# A nanobody against a TlpA family protein disulfide reductase

Target, a TlpA family protein disulfide reductase from Acidobacteriota (possibly one domain of it): MGNSLRERVVAVGDKAPKFTVRTDRGREVSTTDFGGKVLVVNFWATWCPPCIEEMPSLQAMAQQLGPKGVVVLGVSVDKNDVSYKRFLQQARVSFETSRDPEANISADYGTFKYPETYIIDREGKVRQKIIGPQDWTAPEVIRSIESLL

Starting nanobody (VHH): QVQLVESGGGLVQAGGSLRLACIASGRTSDINAMAWFRQAPGKEREFVAAIFLWVDFTYYGESVKGRFTISRDNAKNTVYLQMNRLKPEDTAVYFCAAKTKGRLGVTKSSRYDFWGQGTQVTVSS

Structure prediction before any mutation:
Amino acid sequence: MGNSLRERVVAVGDKAPKFTVRTDRGREVSTTDFGGKVLVVNFWATWCPPCIEEMPSLQAMAQQLGPKGVVVLGVSVDKNDVSYKRFLQQARVSFETSRDPEANISADYGTFKYPETYIIDREGKVRQKIIGPQDWTAPEVIRSIESLL
Amino acid sequence: QVQLVESGGGLVQAGGSLRLACIASGRTSDINAMAWFRQAPGKEREFVAAIFLWVDFTYYGESVKGRFTISRDNAKNTVYLQMNRLKPEDTAVYFCAAKTKGRLGVTKSSRYDFWGQGTQVTVSS
């Protein structure tokens, strides 16, 4: 019983909520057809200082593990398109990004504080959920992601 | 090591402006953010403003948002705090701080390894 409108919270072991987005680079990224890759979904916004703080290491991890079959997708809840685009340009973000200004995907994951990151294995299961910023280049973090490949 | 030296503090009348500067020297290559904190007598240290050095995006404490602006001079490892429409409650010692990229928590003073000596700002009624 209770109010289910706001109670959806994705946990480790769950199937990741399904979505398909057309990214800023024009690619389609879907949780249901990843070609046998690990997906790292990062929910963020430019007004979120800890989101910005982790971005350099997130980008470094994406560059290091991309050739091994890891795809990073940054899903922003920014409503301000100008600030969003300026940040991507200045930061020279090289991983896939998409803006979800209505926070529909974020709500499906039950994400209410940013950043939150989900590591989804090749079968579509959530293997890790990271609340708050992370040093994505820490050896144990890299090893844990690599273990899913 | 990183050394931080603040300047620009002083006495100003309410409604006035001051500009603080913080010059960083030493091994600055690992520094990914710089910030201003302040501490009034008998109060805890308060986050004022931060800038990420790799993107020039800035963040502010609620009590100063819209009145203070943090900025930097890339060529000189210098960070500024422009303080406008000053109020008596802005009276405090202002500290410049710097952190490395492995220290997450840009608004948390406990995450900053390097601190200046502080500069006094006094706003008279």

The site combined helical stretches of the target, around P49 to P56 and S83 to A91, with loops carrying T46, W47, P133 and Q134. The nanobody's CDR2 lay across the largely nonpolar surface formed by the target's P49, I52 and F87, while CDR3 met the target's E53 and reached toward its P133.

Every structure and outcome here came from computation, so "better" and "worse" reflect predictions about the interface, not measured affinities. A script chose the substitutions, applying each step to the best design so far. Numbering runs sequentially along each chain and follows no antibody scheme.

## CDR3 around the target's E53

The first step, V106T in CDR3, was predicted to bind more weakly than the starting design. The valine had hydrogen-bonded through its backbone to the target's E53. Threonine kept that bond and added one from its side chain. A hydroxyl must shed water to make such a bond, which may explain why it brought no benefit. Valine stayed.

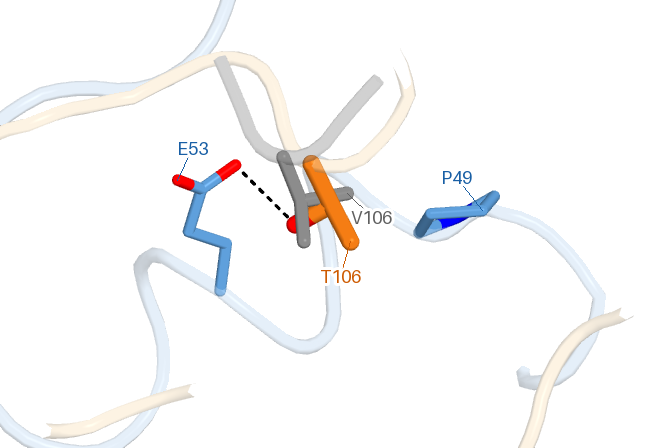
V106T is shown by the target's P49 and E53, with the old side chain gray, the new one orange and target residues blue. Dashes in these pictures mark polar contacts in a single prediction; some don't hold up in repeat predictions, and the text doesn't count them.

L104F, also in CDR3, was predicted to bind more tightly. Leucine had rested against the target's E53, P133 and Q134, and phenylalanine kept those contacts while extending to E54. The broader ring probably covered more of the proline and the carbon stems of the polar side chains. This became the best design so far.

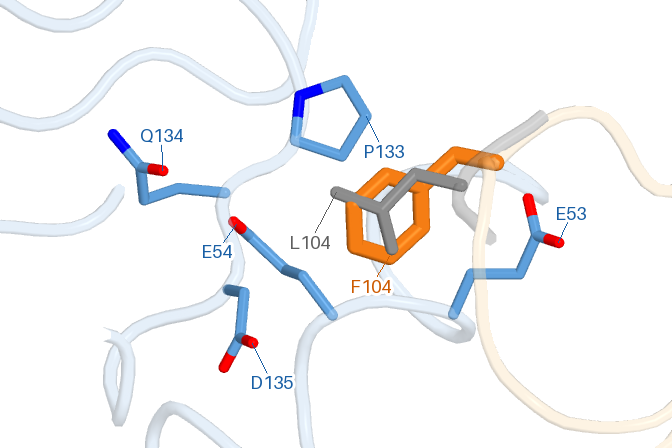
L104F is shown with the target's E53, E54, P133, Q134 and D135.

Next door, G105R was predicted to bind worse. Arginine preserved the glycine's backbone hydrogen bond to the target's E53 but formed no salt bridge with it. The contacts did not explain the decline, though the loop may have needed glycine's flexibility or small size. The substitution was dropped.

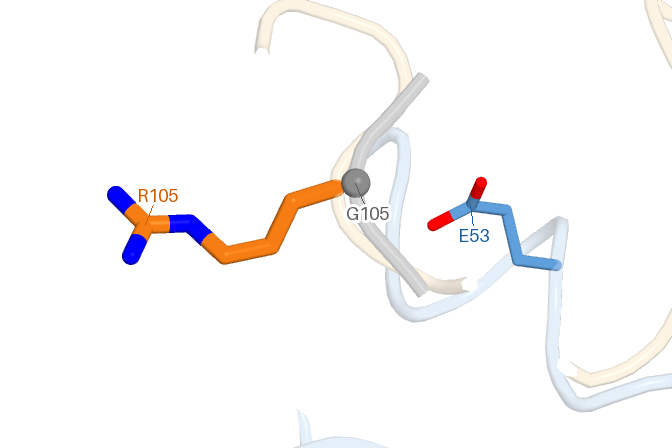
G105R is shown beside the target's E53.

## CDR2 along the target's helices

With D56N and Y59T together in CDR2, the nanobody was predicted to bind more weakly. Tyrosine had hydrogen-bonded to the backbone of the target's T46 and lain against its W47 and P49, whereas the short threonine only grazed P49. Asparagine lost the aspartate's faint contact with the target's R86 and Q90. Losing the tyrosine seemed the likelier cause, although the pairing left that unproven. Neither was kept.

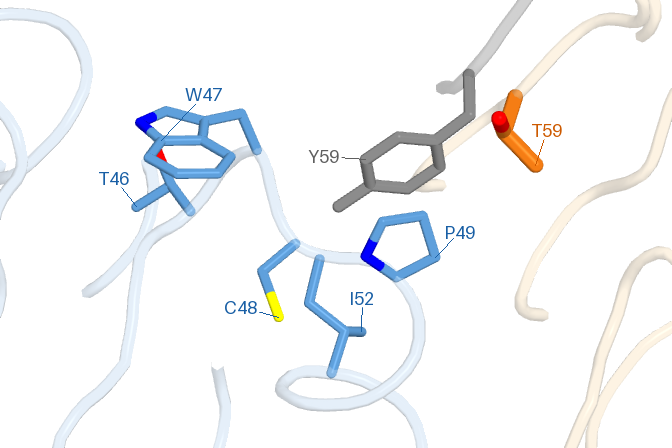
Y59T is shown with the target's T46, W47, C48, P49 and I52.

Another CDR2 pair, F52I and D56G, gave a design predicted to bind better. The binder's new I52 touched the target's P49, I52 and E53, just as phenylalanine had, and G56 only brushed the target's Q90.

The larger differences lay elsewhere. The binder's W54 gained a hydrogen bond to the backbone of the target's I52, the backbone of its V55 bonded to the target's Q90, and its N32 in CDR1 bonded to the target's E53. Meanwhile, the binder's V106 lost its backbone bond to E53. A smaller side chain and a flexible glycine may have let CDR2 settle closer, but neither could be credited alone. Both joined F104 in the best design so far.

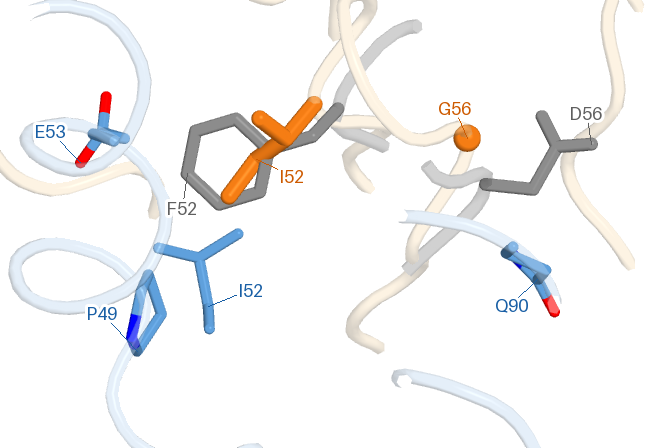
F52I and D56G are shown with the target's P49, I52, E53 and Q90.

## Across the CDR3 and CDR2 surfaces

Combining F104H and G105H in CDR3 led to a design predicted to bind far worse. The phenylalanine had covered the target's E53, E54, P133 and Q134, and the glycine backbone had bonded to E53. With the histidines, the nanobody could not be placed reliably, so there were no new contacts to interpret. A more polar ring at 104, added bulk at 105, or both could have been responsible. The pair was discarded.

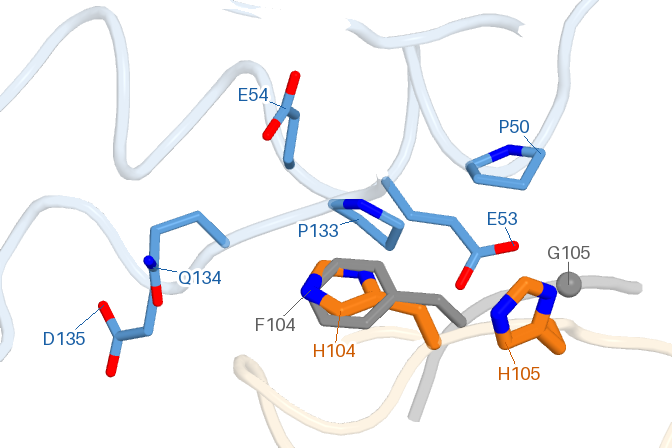
F104H and G105H are shown with the target's P50, E53, E54, P133, Q134 and D135.

F57E in CDR2 was predicted to bind much more weakly. The ring had spanned the target's T46, R86, F87 and Q90, and glutamate retained only F87, with no salt bridge to R86. The binder's I52 and W54 also lost contact with the target's P49 and F87, respectively. Replacing a broad nonpolar surface with a charge probably loosened the whole patch, and F57 was retained.

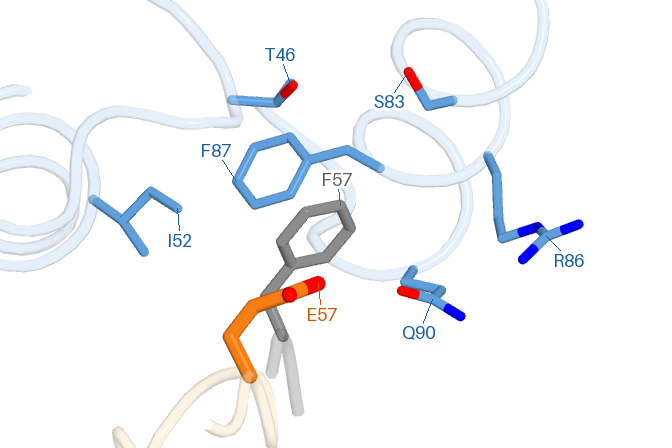
F57E is shown with the target's T46, I52, S83, R86, F87 and Q90.

Predicted binding was essentially unchanged by K101P and S109P in CDR3. Neither position touched the target consistently before or after, which likely explained why prolines were tolerated. The binder's V106 gained contact with the target's E53, while its N32 lost the hydrogen bond there, suggesting that this bond was not essential. The prolines were not carried forward.

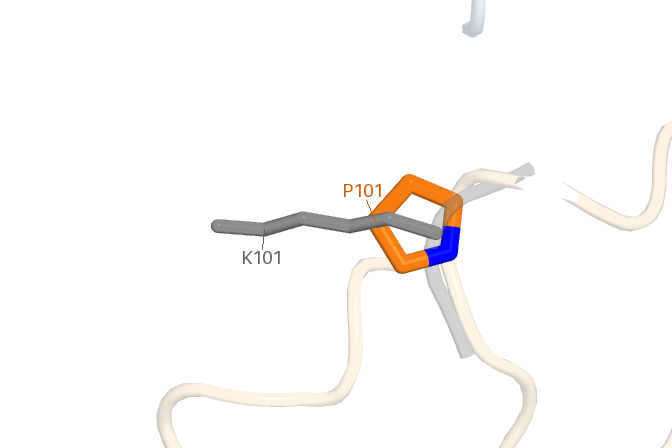
K101P is shown with no target residue close enough to draw.

A step pairing Y59G in CDR2 with F104W in CDR3 was predicted to bind worse. Tryptophan reached the same target residues as phenylalanine, but glycine gave up the tyrosine's hold on the target's T46, W47 and P49. The binder's V55 also came away from the target's Q90. The missing tyrosine was the more obvious suspect, leaving the effect of tryptophan alone unknown. Both were set aside.

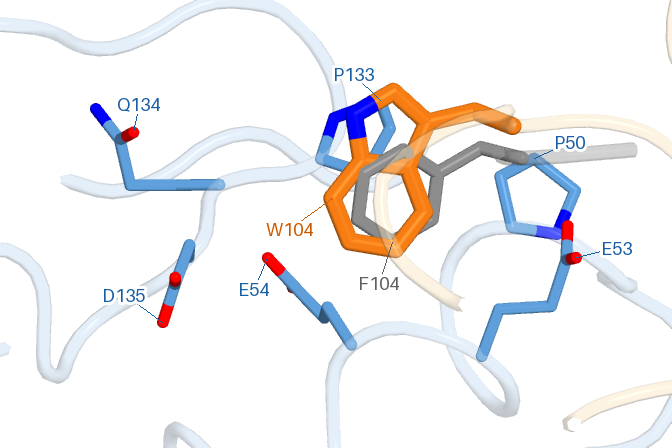
F104W is shown with the target's P50, E53, E54, P133, Q134 and D135.

On its own, F104N in CDR3 was predicted to bind far more weakly. Asparagine lost the ring's contacts with the target's E53, E54, P133 and Q134 and merely skimmed P50. Since leucine and both large aromatics had reached P133 and Q134, the position appeared to need nonpolar bulk despite its polar neighbors. F104 remained.

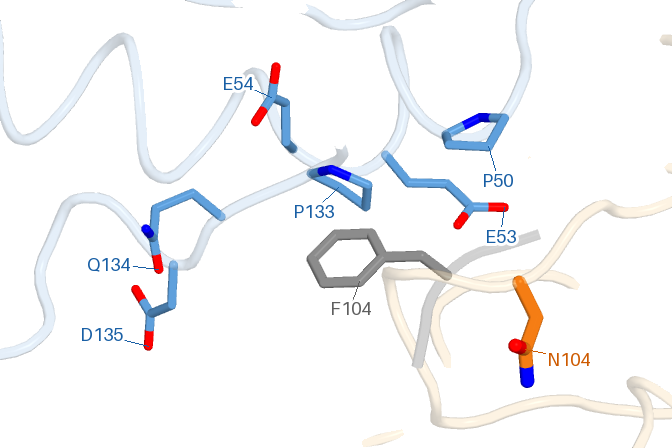
F104N is shown with the target's P50, E53, E54, P133, Q134 and D135.

## CDR2 from the target's T46 to A91

The CDR2 substitutions I52M and F57V were together predicted to bind worse. Methionine still met the target's I52 and E53 but missed P49. Valine, like glutamate earlier, touched only the target's F87, and the binder's Y59 lost its bond to the target's T46. Being nonpolar was perhaps not enough at 57 without the ring's reach, though methionine may have shared the blame. Neither was adopted.

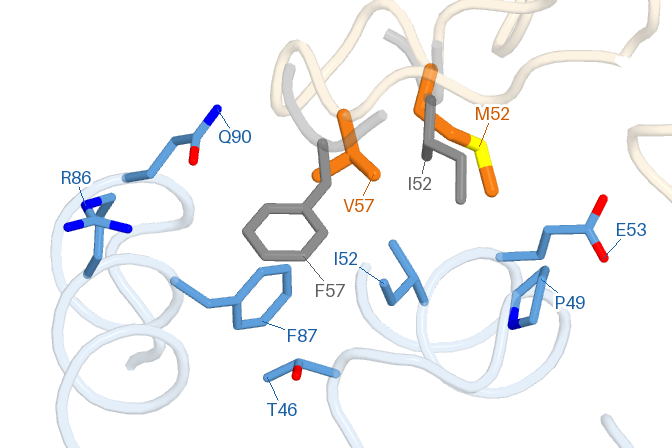
I52M and F57V are shown with the target's T46, P49, I52, E53, R86, F87 and Q90.

For Y59W in CDR2, the prediction was much weaker binding. Tryptophan lay against the target's C48 and P49 but lost the tyrosine's contact with W47 and its hydrogen bond to the T46 backbone. The binder's F57 also lost touch with T46. With threonine, glycine and tryptophan all missing that bond, tyrosine's ring and terminal hydroxyl appeared particularly well matched to this spot, and it stayed.

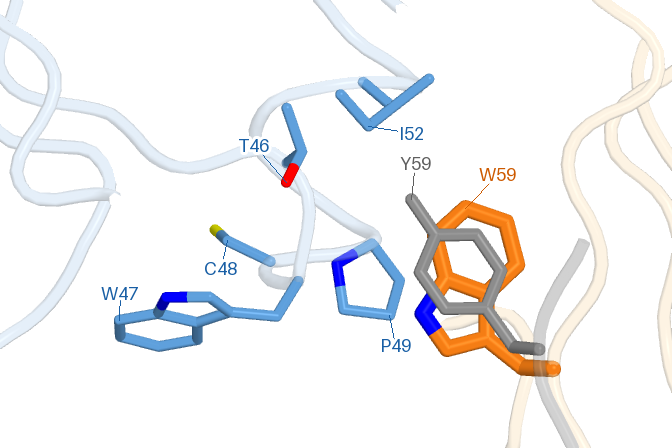
Y59W is shown with the target's T46, W47, C48, P49 and I52.

W54Y, another aromatic exchange in CDR2, was predicted to bind far worse. Tyrosine kept the hydrogen bond to the backbone of the target's I52 and still touched I52, P56 and A91, but it no longer reached M55 or F87. The binder's I52 also lost the target's P49 and E53. Tryptophan's fused rings probably filled the nonpolar space between the helices more completely, so the surviving bond was not enough. W54 was kept.

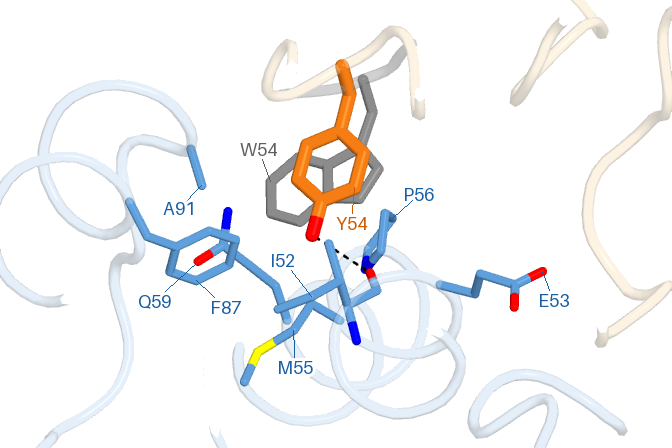
W54Y is shown with the target's I52, E53, M55, P56, Q59, F87 and A91.

## The target's E53 and F87

K99D in CDR3 produced a nanobody predicted to bind much more weakly. Lysine had formed a salt bridge with the target's E53, and with aspartate no dependable binding arrangement emerged. Swapping an attractive charge for a like charge beside that glutamate was the likely cause. The lysine stayed.

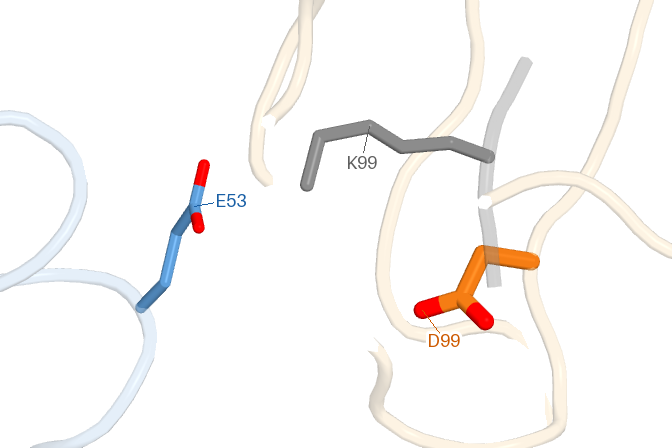
K99D is shown with the target's E53.

Back in CDR2, V55T was predicted to bind far worse. Threonine still touched the target's F87 and A91 but lost both the contact and the backbone hydrogen bond with Q90. The binder's I52 also slipped off the target's P49 and E53. Because threonine and valine are similar in shape, the result pointed to a hydroxyl being poorly suited to this nonpolar spot. It was not kept.

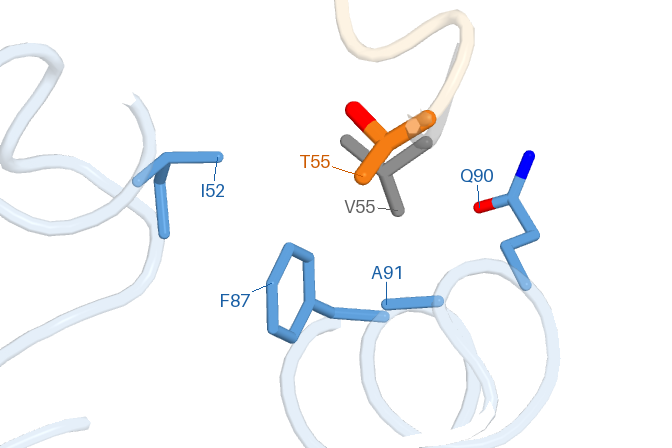
V55T is shown with the target's I52, F87, Q90 and A91.

V55N, at the same position, was predicted to bind far more weakly. Where valine had nestled against the target's F87, Q90 and A91, the asparagine variant yielded no trustworthy placement. Together with threonine, this suggested a preference for a nonpolar side chain, and valine remained.

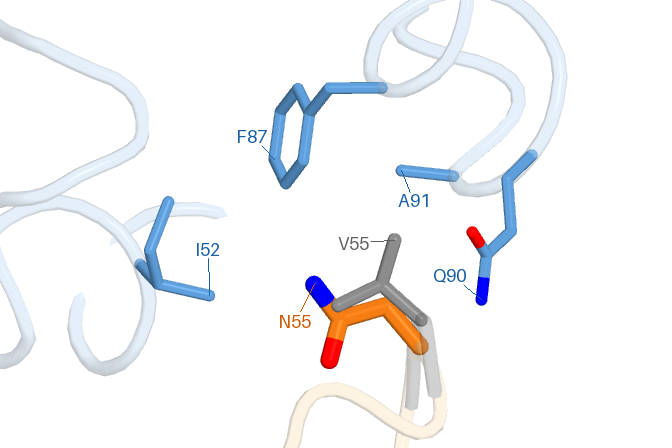
V55N is shown with the target's I52, F87, Q90 and A91.

## The whole interface

The best design overall carried F52I, D56G and L104F. It was predicted to bind far more tightly than the starting nanobody, and its interface was modelled with confidence.

Final nanobody: QVQLVESGGGLVQAGGSLRLACIASGRTSDINAMAWFRQAPGKEREFVAAIILWVGFTYYGESVKGRFTISRDNAKNTVYLQMNRLKPEDTAVYFCAAKTKGRFGVTKSSRYDFWGQGTQVTVSS

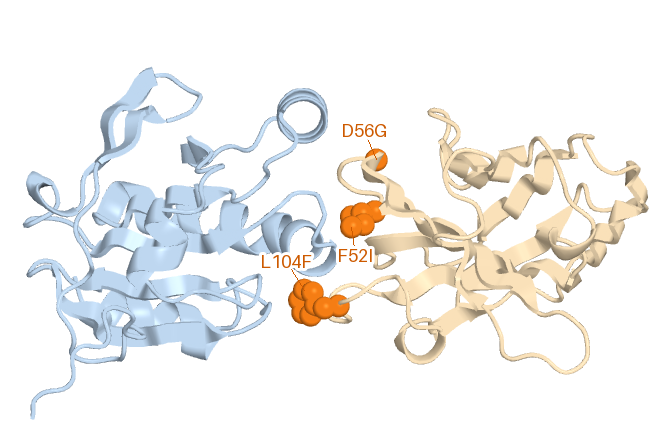
The whole final complex is shown with the target pale blue, the binder pale orange and the side chains that differ from the start as orange spheres.

Against this target, the predictions favored a broad nonpolar CDR2 face. That meant tryptophan at binder position 54 between the target's helices, valine at 55 against its F87 and A91, phenylalanine at 57 spanning its T46 to Q90, and tyrosine at 59 bonding to its T46 backbone. Isoleucine at 52 and glycine at 56 were favored as a pair.

In CDR3, they favored lysine at 99 to pair with the target's E53, phenylalanine at 104 over its P133 and Q134, and glycine and valine at 105 and 106. Positions 101 and 109 tolerated prolines without benefit.

The changes to avoid, by these predictions, were polar or charged replacements at 55, 57 and 104, a negative charge at 99, and exchanges of one aromatic for another at 54 or 59. An added hydrogen bond or a similar-looking side chain was no guarantee of a better predicted fit.